The target was a cyclophilin-like domain-containing protein from Pseudomonadota.

Target sequence: MNDAHQTAYFTANGQTFDIQLENNPTAQAFAELLPLDLTMRDHLNNEKFAALPNALPRQDQTAGYIQTGDIMLYQGGTLVVFYECFTSSYRYTRIGKINNPDQLKQALGRKDVQVKLTIE

Starting nanobody, numbered sequentially rather than by an antibody scheme: QVQLVESGGGSAQPGGSLRLSCAVSGSTSGLIYMGWFRQAPGKQRELVARIGVLYGEANYADSVKGRFTISRDNGWNTVYLQSNSLKPEDSAVYYCNVDMYSTDSGGDEDYWGQGTQVTVSS

Predicted starting complex, target first:
């Protein structure tokens, strides 16, 4: 079985990060929307969020421990990119994770940020 | 910077309803929470209801749970308070409030409306 997790790319403020997509219907549907240009808004210095152009399939689970770089779907239509670690009781469907997120918080900042999402 | 303008206040009989609205003008960038507080004469200002922008989580004062409902439009330009089963103790000035991140101050800031009077007959 090859496969795979697809790779997508997250670019903010001139920095590009690799995304390892989940192997699930949600991540597949997300990949089919790419490329996307989004203005992502900040929430409480923990995460960025933006509306997607289409609702995606859901299989929501309680998050538990969130790690920097986690990329999740909230309620079918909201993309959430986390840049801090913490425990959450909110429910999401996983889309993917940024592989090497060390500079992610610096690239995102606290302001609205323009994000380009692409796929090979 | 934002400005908040409340409307929909007025008089009601016990058991009646009012729908309060708050128009938010200016940029909604950095907006975290929208909500309503109230202050009766001689009392401290108290939270009535609040809703989060990202998750839509609503929090209510115990005194209004089950009677009041907070909501907002998709653009976060208006927040509403549907106030049902009104009681004389709900009489107060109701203030719209937003909590926002401000890059100028580097922190969270509250903005307040001028208030709208709600009076429920005793």
């Amino acid at each position: 079985m090859n496969d795979a997790h697809q790779t997508a790319y997250f670019t903010a403020n001139g920095q590009t990060f690799d995304i390892q997509l989940e192997n699930n219907p949600t991540a597949q549907a997300f990949a089919e929307l790419l490329p996307l240009d989004l203005t992502m808004r900040d929430h409480l210095n923990n995460e960025k969020f933006a509306a997607l152009p289409n609702a995606l399939p859901r299989q929501d689970q309680t998050a538990g421990y969130i790690q920097t770089g986690d990329i999740m779907l909230y309620q079918g239509g909201t993309l959430v990119v986390f840049y801090e670690c913490f425990t959450s009781s909110y429910r999401y469907t996983r889309i993917g994770k940024i592989n090497n997120p060390d500079q992610l918080k610096q690239a995102l900042g606290r302001k609205d940020v323009q994000v380009k999402l692409t796929i090979e | 910077q934002v400005q908040l303008v409340e409307s929909g206040g007025g008089s009601a009989q016990p058991g009646g309803s009012l729908r309060l609205s708050c128009a938010v003008s200016g940029s909604t960038s950095g907006l975290i929470y929208m909500g309503w507080f109230r202050q009766a004469p001689g009392k401290q200002r108290e939270l009535v209801a609040r809703i989060g922008v990202l998750y839509g989580e609503a929090n209510y004062a115990d005194s209004v749970k089950g009677r009041f409902t907070i909501s907002r439009d998709n653009g976060w330009n208006t927040v509403y308070l549907q106030s049902n089963s009104l009681k004389p103790e709900d009489s107060a000035v109701y203030y719209c409030n937003v909590d926002m991140y401000s890059t100028d101050s580097g922190g969270d800031e509250d903005y307040w409306g001028q208030g709208t009077q709600v009076t429920v007959s005793s």

All structures and effects on binding described here were predicted by computation, and none was measured.

The first variant, Y55F, scored far below the starting design, which served as the initial template. In CDR2 of the binder, Y55 lay against target residues H43, Y74, Y90 and Y92, with hydrogen bonds to E47 and Y92 and another from its backbone to Y74. Phenylalanine retained the ring but could not be placed reliably on the target, suggesting that this partly polar pocket needed the hydroxyl.

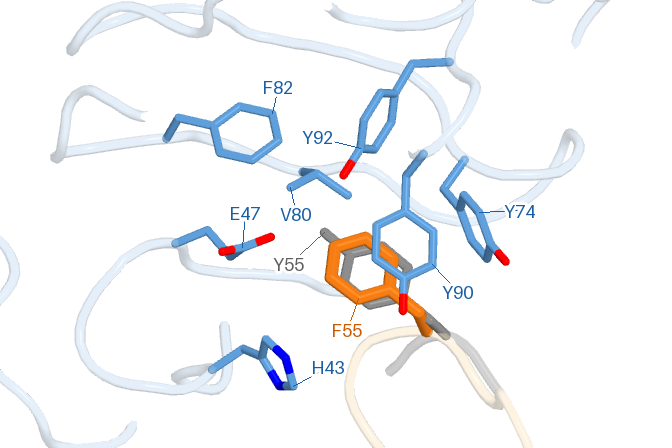
Y55F on the template's pose, with the old side chain in gray, the new one in orange, and target residues including E47, Y74 and Y92 in blue. Here and below, any dashes link polar atoms that lie close in one sampled model; some don't hold up in repeat predictions, and the text doesn't count them.

I32V/T103G produced a large predicted loss. Binder I32 in CDR1 had rested on target L44, and binder T103 in CDR3 on target K111. Both side chains were trimmed at once and no dependable complex emerged, so the loss could not be assigned to either.

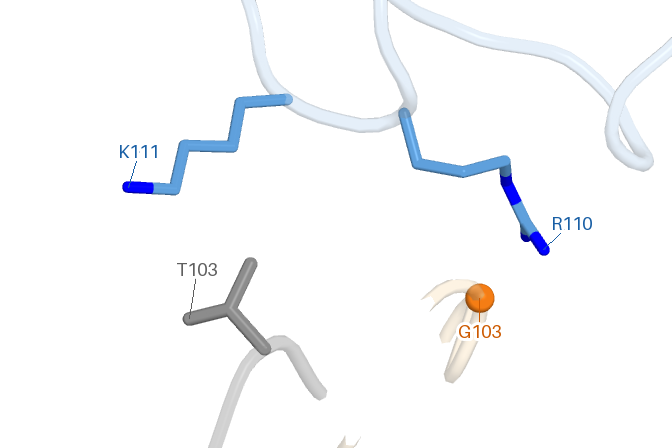
T103G on the template's pose, beside target R110 and K111.

D108A was predicted to be very harmful. The CDR3 aspartate had formed a salt bridge with target R110, which alanine cannot make. With the variant's binding mode unresolved, it was unclear whether the missing charge or some other effect of alanine on the loop was responsible.

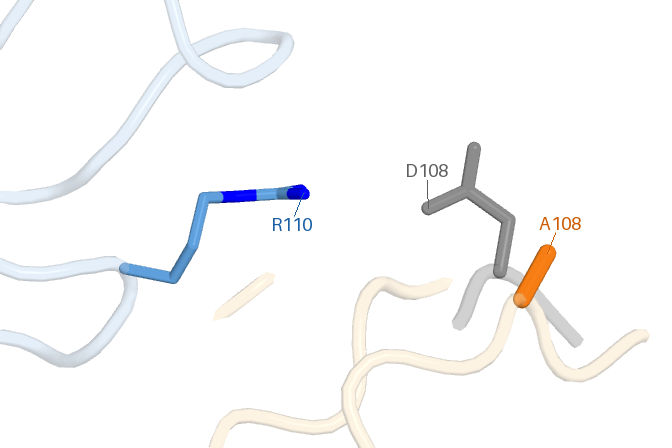
D108A on the template's pose, with target R110.

I32V/A58T scored below the template and left the binder's position uncertain. Valine offered one carbon fewer to target L44, while threonine added a branched side chain at a CDR2 site with no consistent target contact. Poorer packing on L44 would fit both variants containing I32V, although neither isolated it.

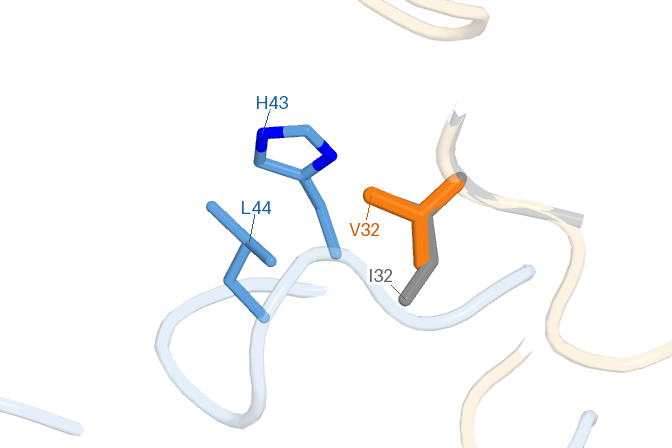
I32V beside target H43 and L44.

Shortening a CDR2 side chain with V53A brought a predicted loss. The valine had leaned on target F49, and the alanine variant had no well-defined placement. A lone methyl group probably covered too little of that aromatic ring or gave the loop less support.

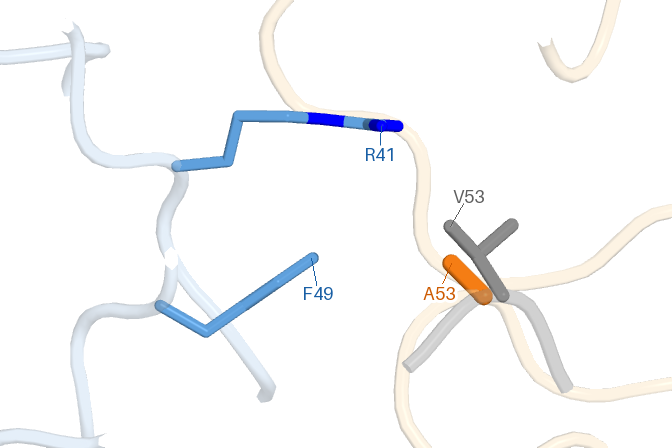
V53A with target R41 and F49.

G106E/D108T was predicted to be harmless, scoring about level with the template, and was not retained. Binder T108 gave up the salt bridge to target R110, while the backbone of binder E106 hydrogen-bonded to that arginine. Binder Y101 gained packing and a hydrogen bond with target D42 and a bond to the backbone of L44, whereas binder Y55 lost its backbone bond to target Y74. These changes may have offset one another, and the salt bridge appeared dispensable in this setting.

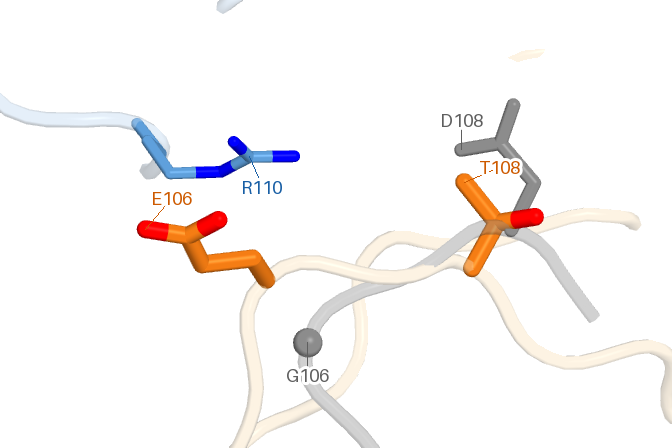
G106E/D108T with target R110.

G52D/T103G scored far below the template, with no credible docked arrangement. It put a charge at a CDR2 glycine that had no regular contact with the target and removed the threonine that met target K111. Aspartate may have crowded or strained CDR2, but the pair did not separate the two effects.

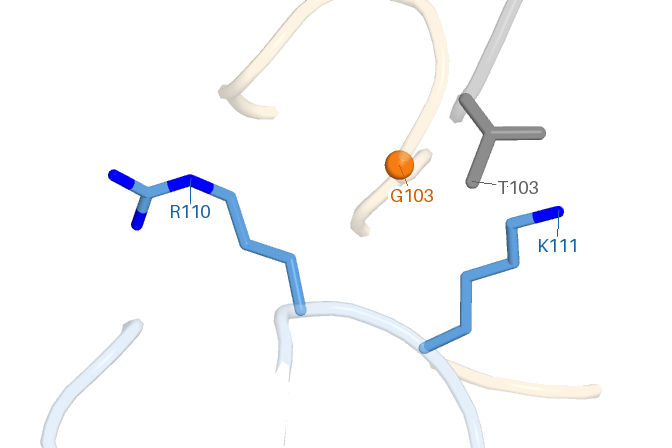
T103G near target R110 and K111.

In CDR1, G30D was predicted to be harmful. The glycine had no persistent target contact and the variant's placement was uncertain, so contacts did not explain the result. Reduced backbone freedom and repulsion from target D112 were both possible causes.

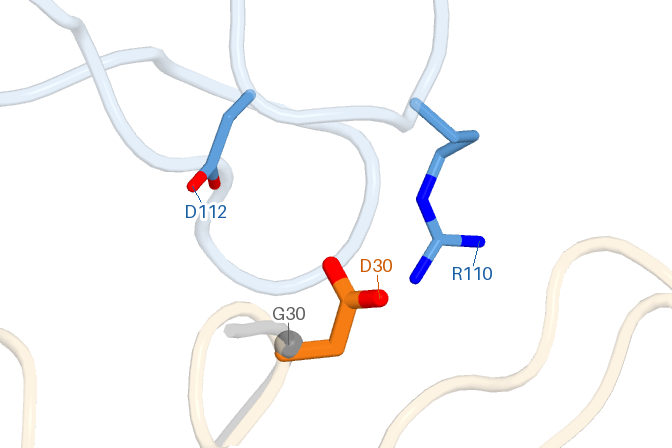
G30D on the template's pose, with target R110 and D112.

The neighbouring substitution S29G made no appreciable difference to the prediction. The serine's hydrogen bond to target D112 dwindled to a glancing contact, and the binder also lost a hydrogen bond from T28 to target R41 and the salt bridge from D108 to target R110. In apparent compensation, the backbones of binder framework residues G75 and W76 bonded to R41, and W76 met target A50. The template stayed unchanged.

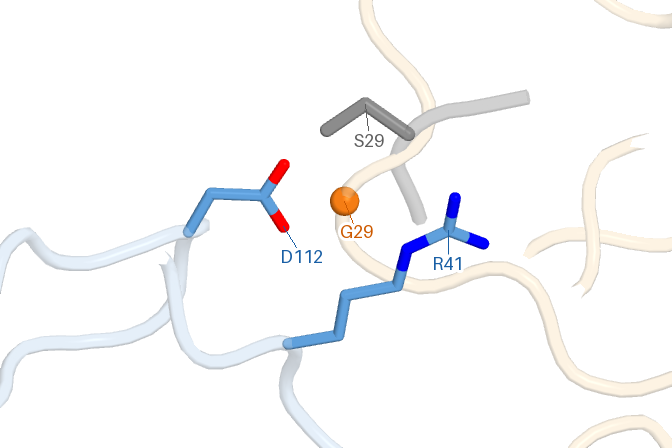
S29G with target R41 and D112.

S102D gave a predicted gain and became the template. Neither serine nor aspartate at this CDR3 position engaged the target consistently. Elsewhere, binder W76 gained packing against target A50, A51 and T78, while the binder lost a hydrogen bond from T28 to target R41 and the packing of Y101 and T103 on target R110 and K111, respectively. The benefit therefore seemed indirect, perhaps arising from a shift in how the binder sat or from longer-range attraction to those basic target residues.

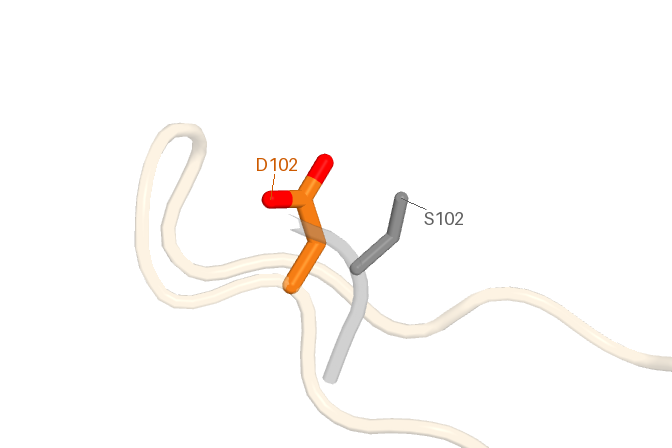
S102D, with no target residue near enough to be drawn.

Repeated on the new template, Y55F again caused a large predicted loss. The tyrosine had kept its hydrogen bonds to target E47 and Y92, and without its hydroxyl the complex was once more poorly defined. The same result in two backgrounds strengthened the inference that these bonds anchored the interface.

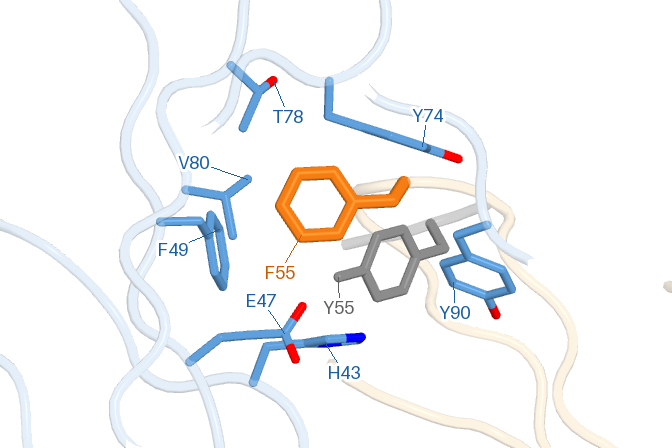
Y55F among target residues including H43, E47, Y74 and Y90.

Y55R scored far below the template. Arginine could in principle pair with target E47, yet no convincing binding mode was found. Its long, flexible, charged side chain was presumably a poor substitute for a ring that fitted among target H43, Y74, Y90 and Y92 while holding a hydroxyl in place.

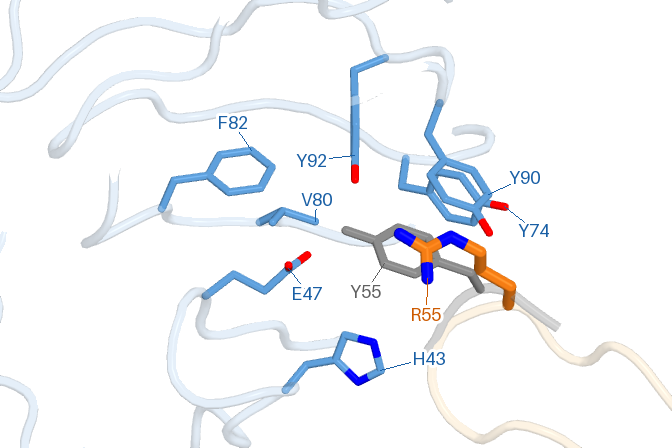
Y55R among target residues including E47, Y74, Y90 and Y92.

Y33K/Y101F was predicted to be helpful, and both substitutions were carried forward. Binder position 33 in CDR1 had no lasting target contact before or after. In the template, binder Y101 lay against target L44 and N45 and hydrogen-bonded to N45; phenylalanine preserved the packing without the bond. Binder W76 also ceased to pack against target R41. Unlike the hydroxyl of Y55, that of Y101 appeared expendable, but no new contact accounted for the gain and neither substitution could be credited alone.

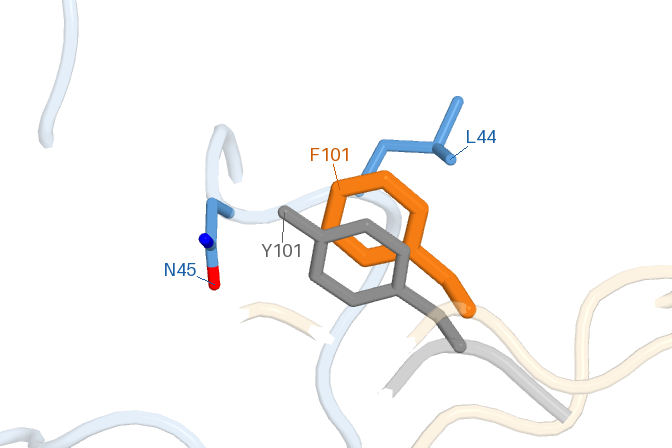
Y101F against target L44 and N45.

A large predicted loss followed V53G/F101Y, for which no reliable complex was obtained. Binder V53 by then only grazed target R41 and F49, while binder F101 lay on target L44 and N45. Since tyrosine at 101 had been tolerated in earlier templates and V53A had been unfavourable, glycine was the likelier cause, perhaps by loosening the loop that presented binder L54 and Y55.

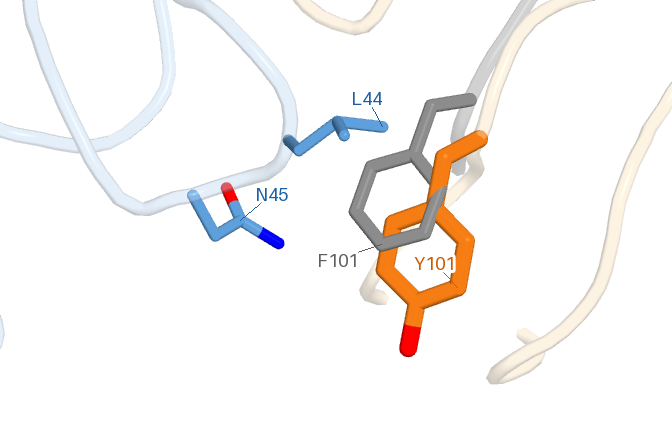
F101Y with target L44 and N45.

T103G on its own scored above the template and was adopted. The threonine had packed against target N45 and R110, whereas glycine hydrogen-bonded to N45 through its backbone, and binder W76 regained its contact with target R41. Removing the side chain may have let the CDR3 main chain approach more closely. The earlier losses involving T103G thus pointed towards its partners, I32V and G52D, although the template had also changed in the meantime.

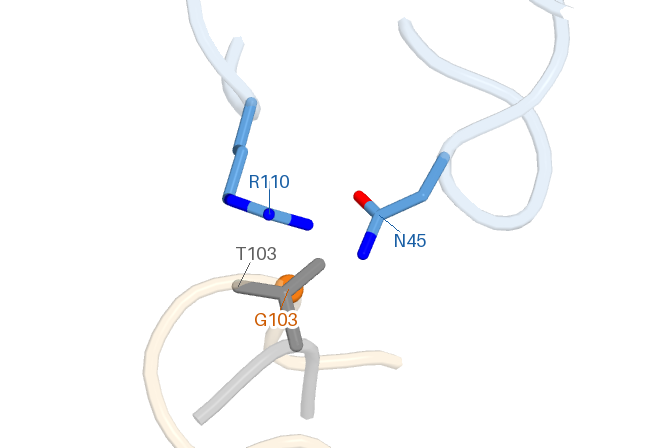
T103G with target N45 and R110.

L54I/Y55L was predicted to be strongly harmful, and the binder could no longer be positioned with confidence. Binder L54 had fitted against target H43, E47 and F49, and isoleucine moved its branch point closer to the backbone. Leucine at 55 lacked both the ring that met target Y74, Y90 and Y92 and the hydroxyl that bonded to E47 and Y92. Losing the tyrosine could have sufficed, leaving the effect of L54I unknown.

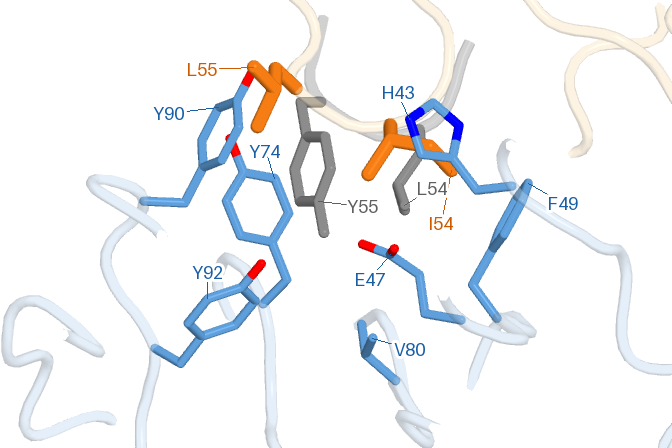
L54I/Y55L on the template's pose, with target residues including H43, E47, F49 and Y92.

G103Q resulted in a predicted loss. In place of the glycine's backbone bond to target N45, glutamine hydrogen-bonded to target D42 and both bonded to and packed against R110. Binder E57 also gained a hydrogen bond to target Y90. The added contacts did not explain the outcome, though the close backbone approach to N45 may have been worth more, consistent with glycine also outscoring threonine.

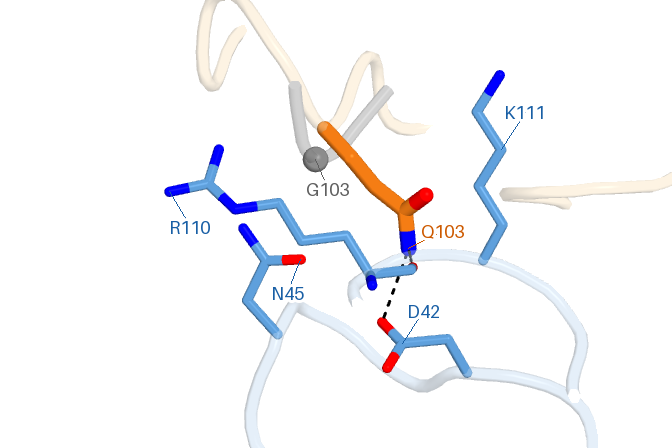
G103Q with target D42, N45, R110 and K111.

Y55M/D104S scored far below the template and yielded no trustworthy arrangement of the two proteins. Methionine could not reproduce the tyrosine's hydrogen bonds to target E47 and Y92, and serine removed the salt bridge between binder D104 and target K111. The result matched every other replacement of Y55, so it revealed little about the value of that salt bridge.

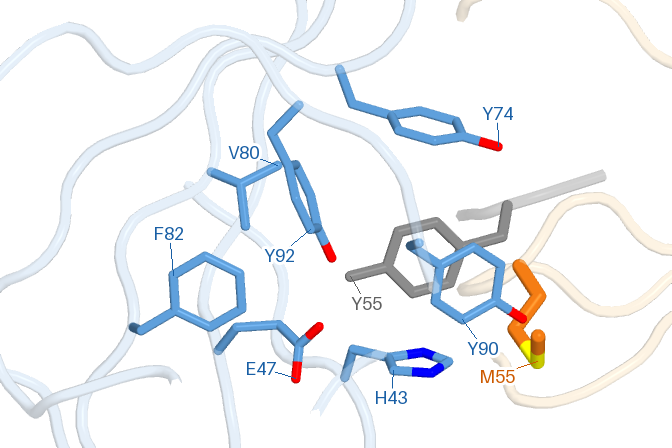
Y55M on the template's pose, among target residues including E47, Y74, Y90 and Y92.

The best design overall carried Y33K/Y101F/S102D/T103G and represented a large predicted gain over the starting nanobody, with a confidently modelled interface.

Final sequence: QVQLVESGGGSAQPGGSLRLSCAVSGSTSGLIKMGWFRQAPGKQRELVARIGVLYGEANYADSVKGRFTISRDNGWNTVYLQSNSLKPEDSAVYYCNVDMFDGDSGGDEDYWGQGTQVTVSS

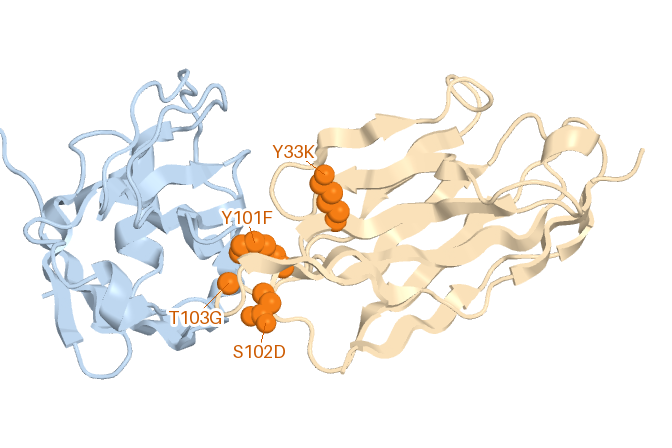
The final complex, with the target in pale blue, the binder in pale orange and the side chains that differ from the start as orange spheres.

Taken together, the predictions favoured a binder anchored through CDR2. The clearest preference was for tyrosine at position 55, with its ring against target Y74, Y90 and Y92 and its hydroxyl available to E47 and Y92. Beside it, the best design kept aliphatic side chains, V53 on target F49 and L54 on target H43, E47 and F49. Binder I32 and F101 provided further nonpolar cover for target L44. The framework contributed as well: W76 spread across target R41, F49, A50, A51 and T78, while binder N77 and the backbone of G75 hydrogen-bonded to R41, although these framework positions were never varied.

In CDR3, the predictions favoured an aromatic ring at 101, aspartate at 102 and glycine at 103, whose backbone reached target N45, with binder D104 retained opposite target K111. Phenylalanine at 101 was favoured in combination with lysine at 33. The changes to avoid, on this evidence, were replacing Y55, shrinking V53, and introducing aspartate at 30, glutamine at 103 or alanine at 108, while I32V and G52D remained suspect from paired substitutions only. Additional contacts did not by themselves ensure a predicted gain, and the value of a polar group appeared to depend on where it sat.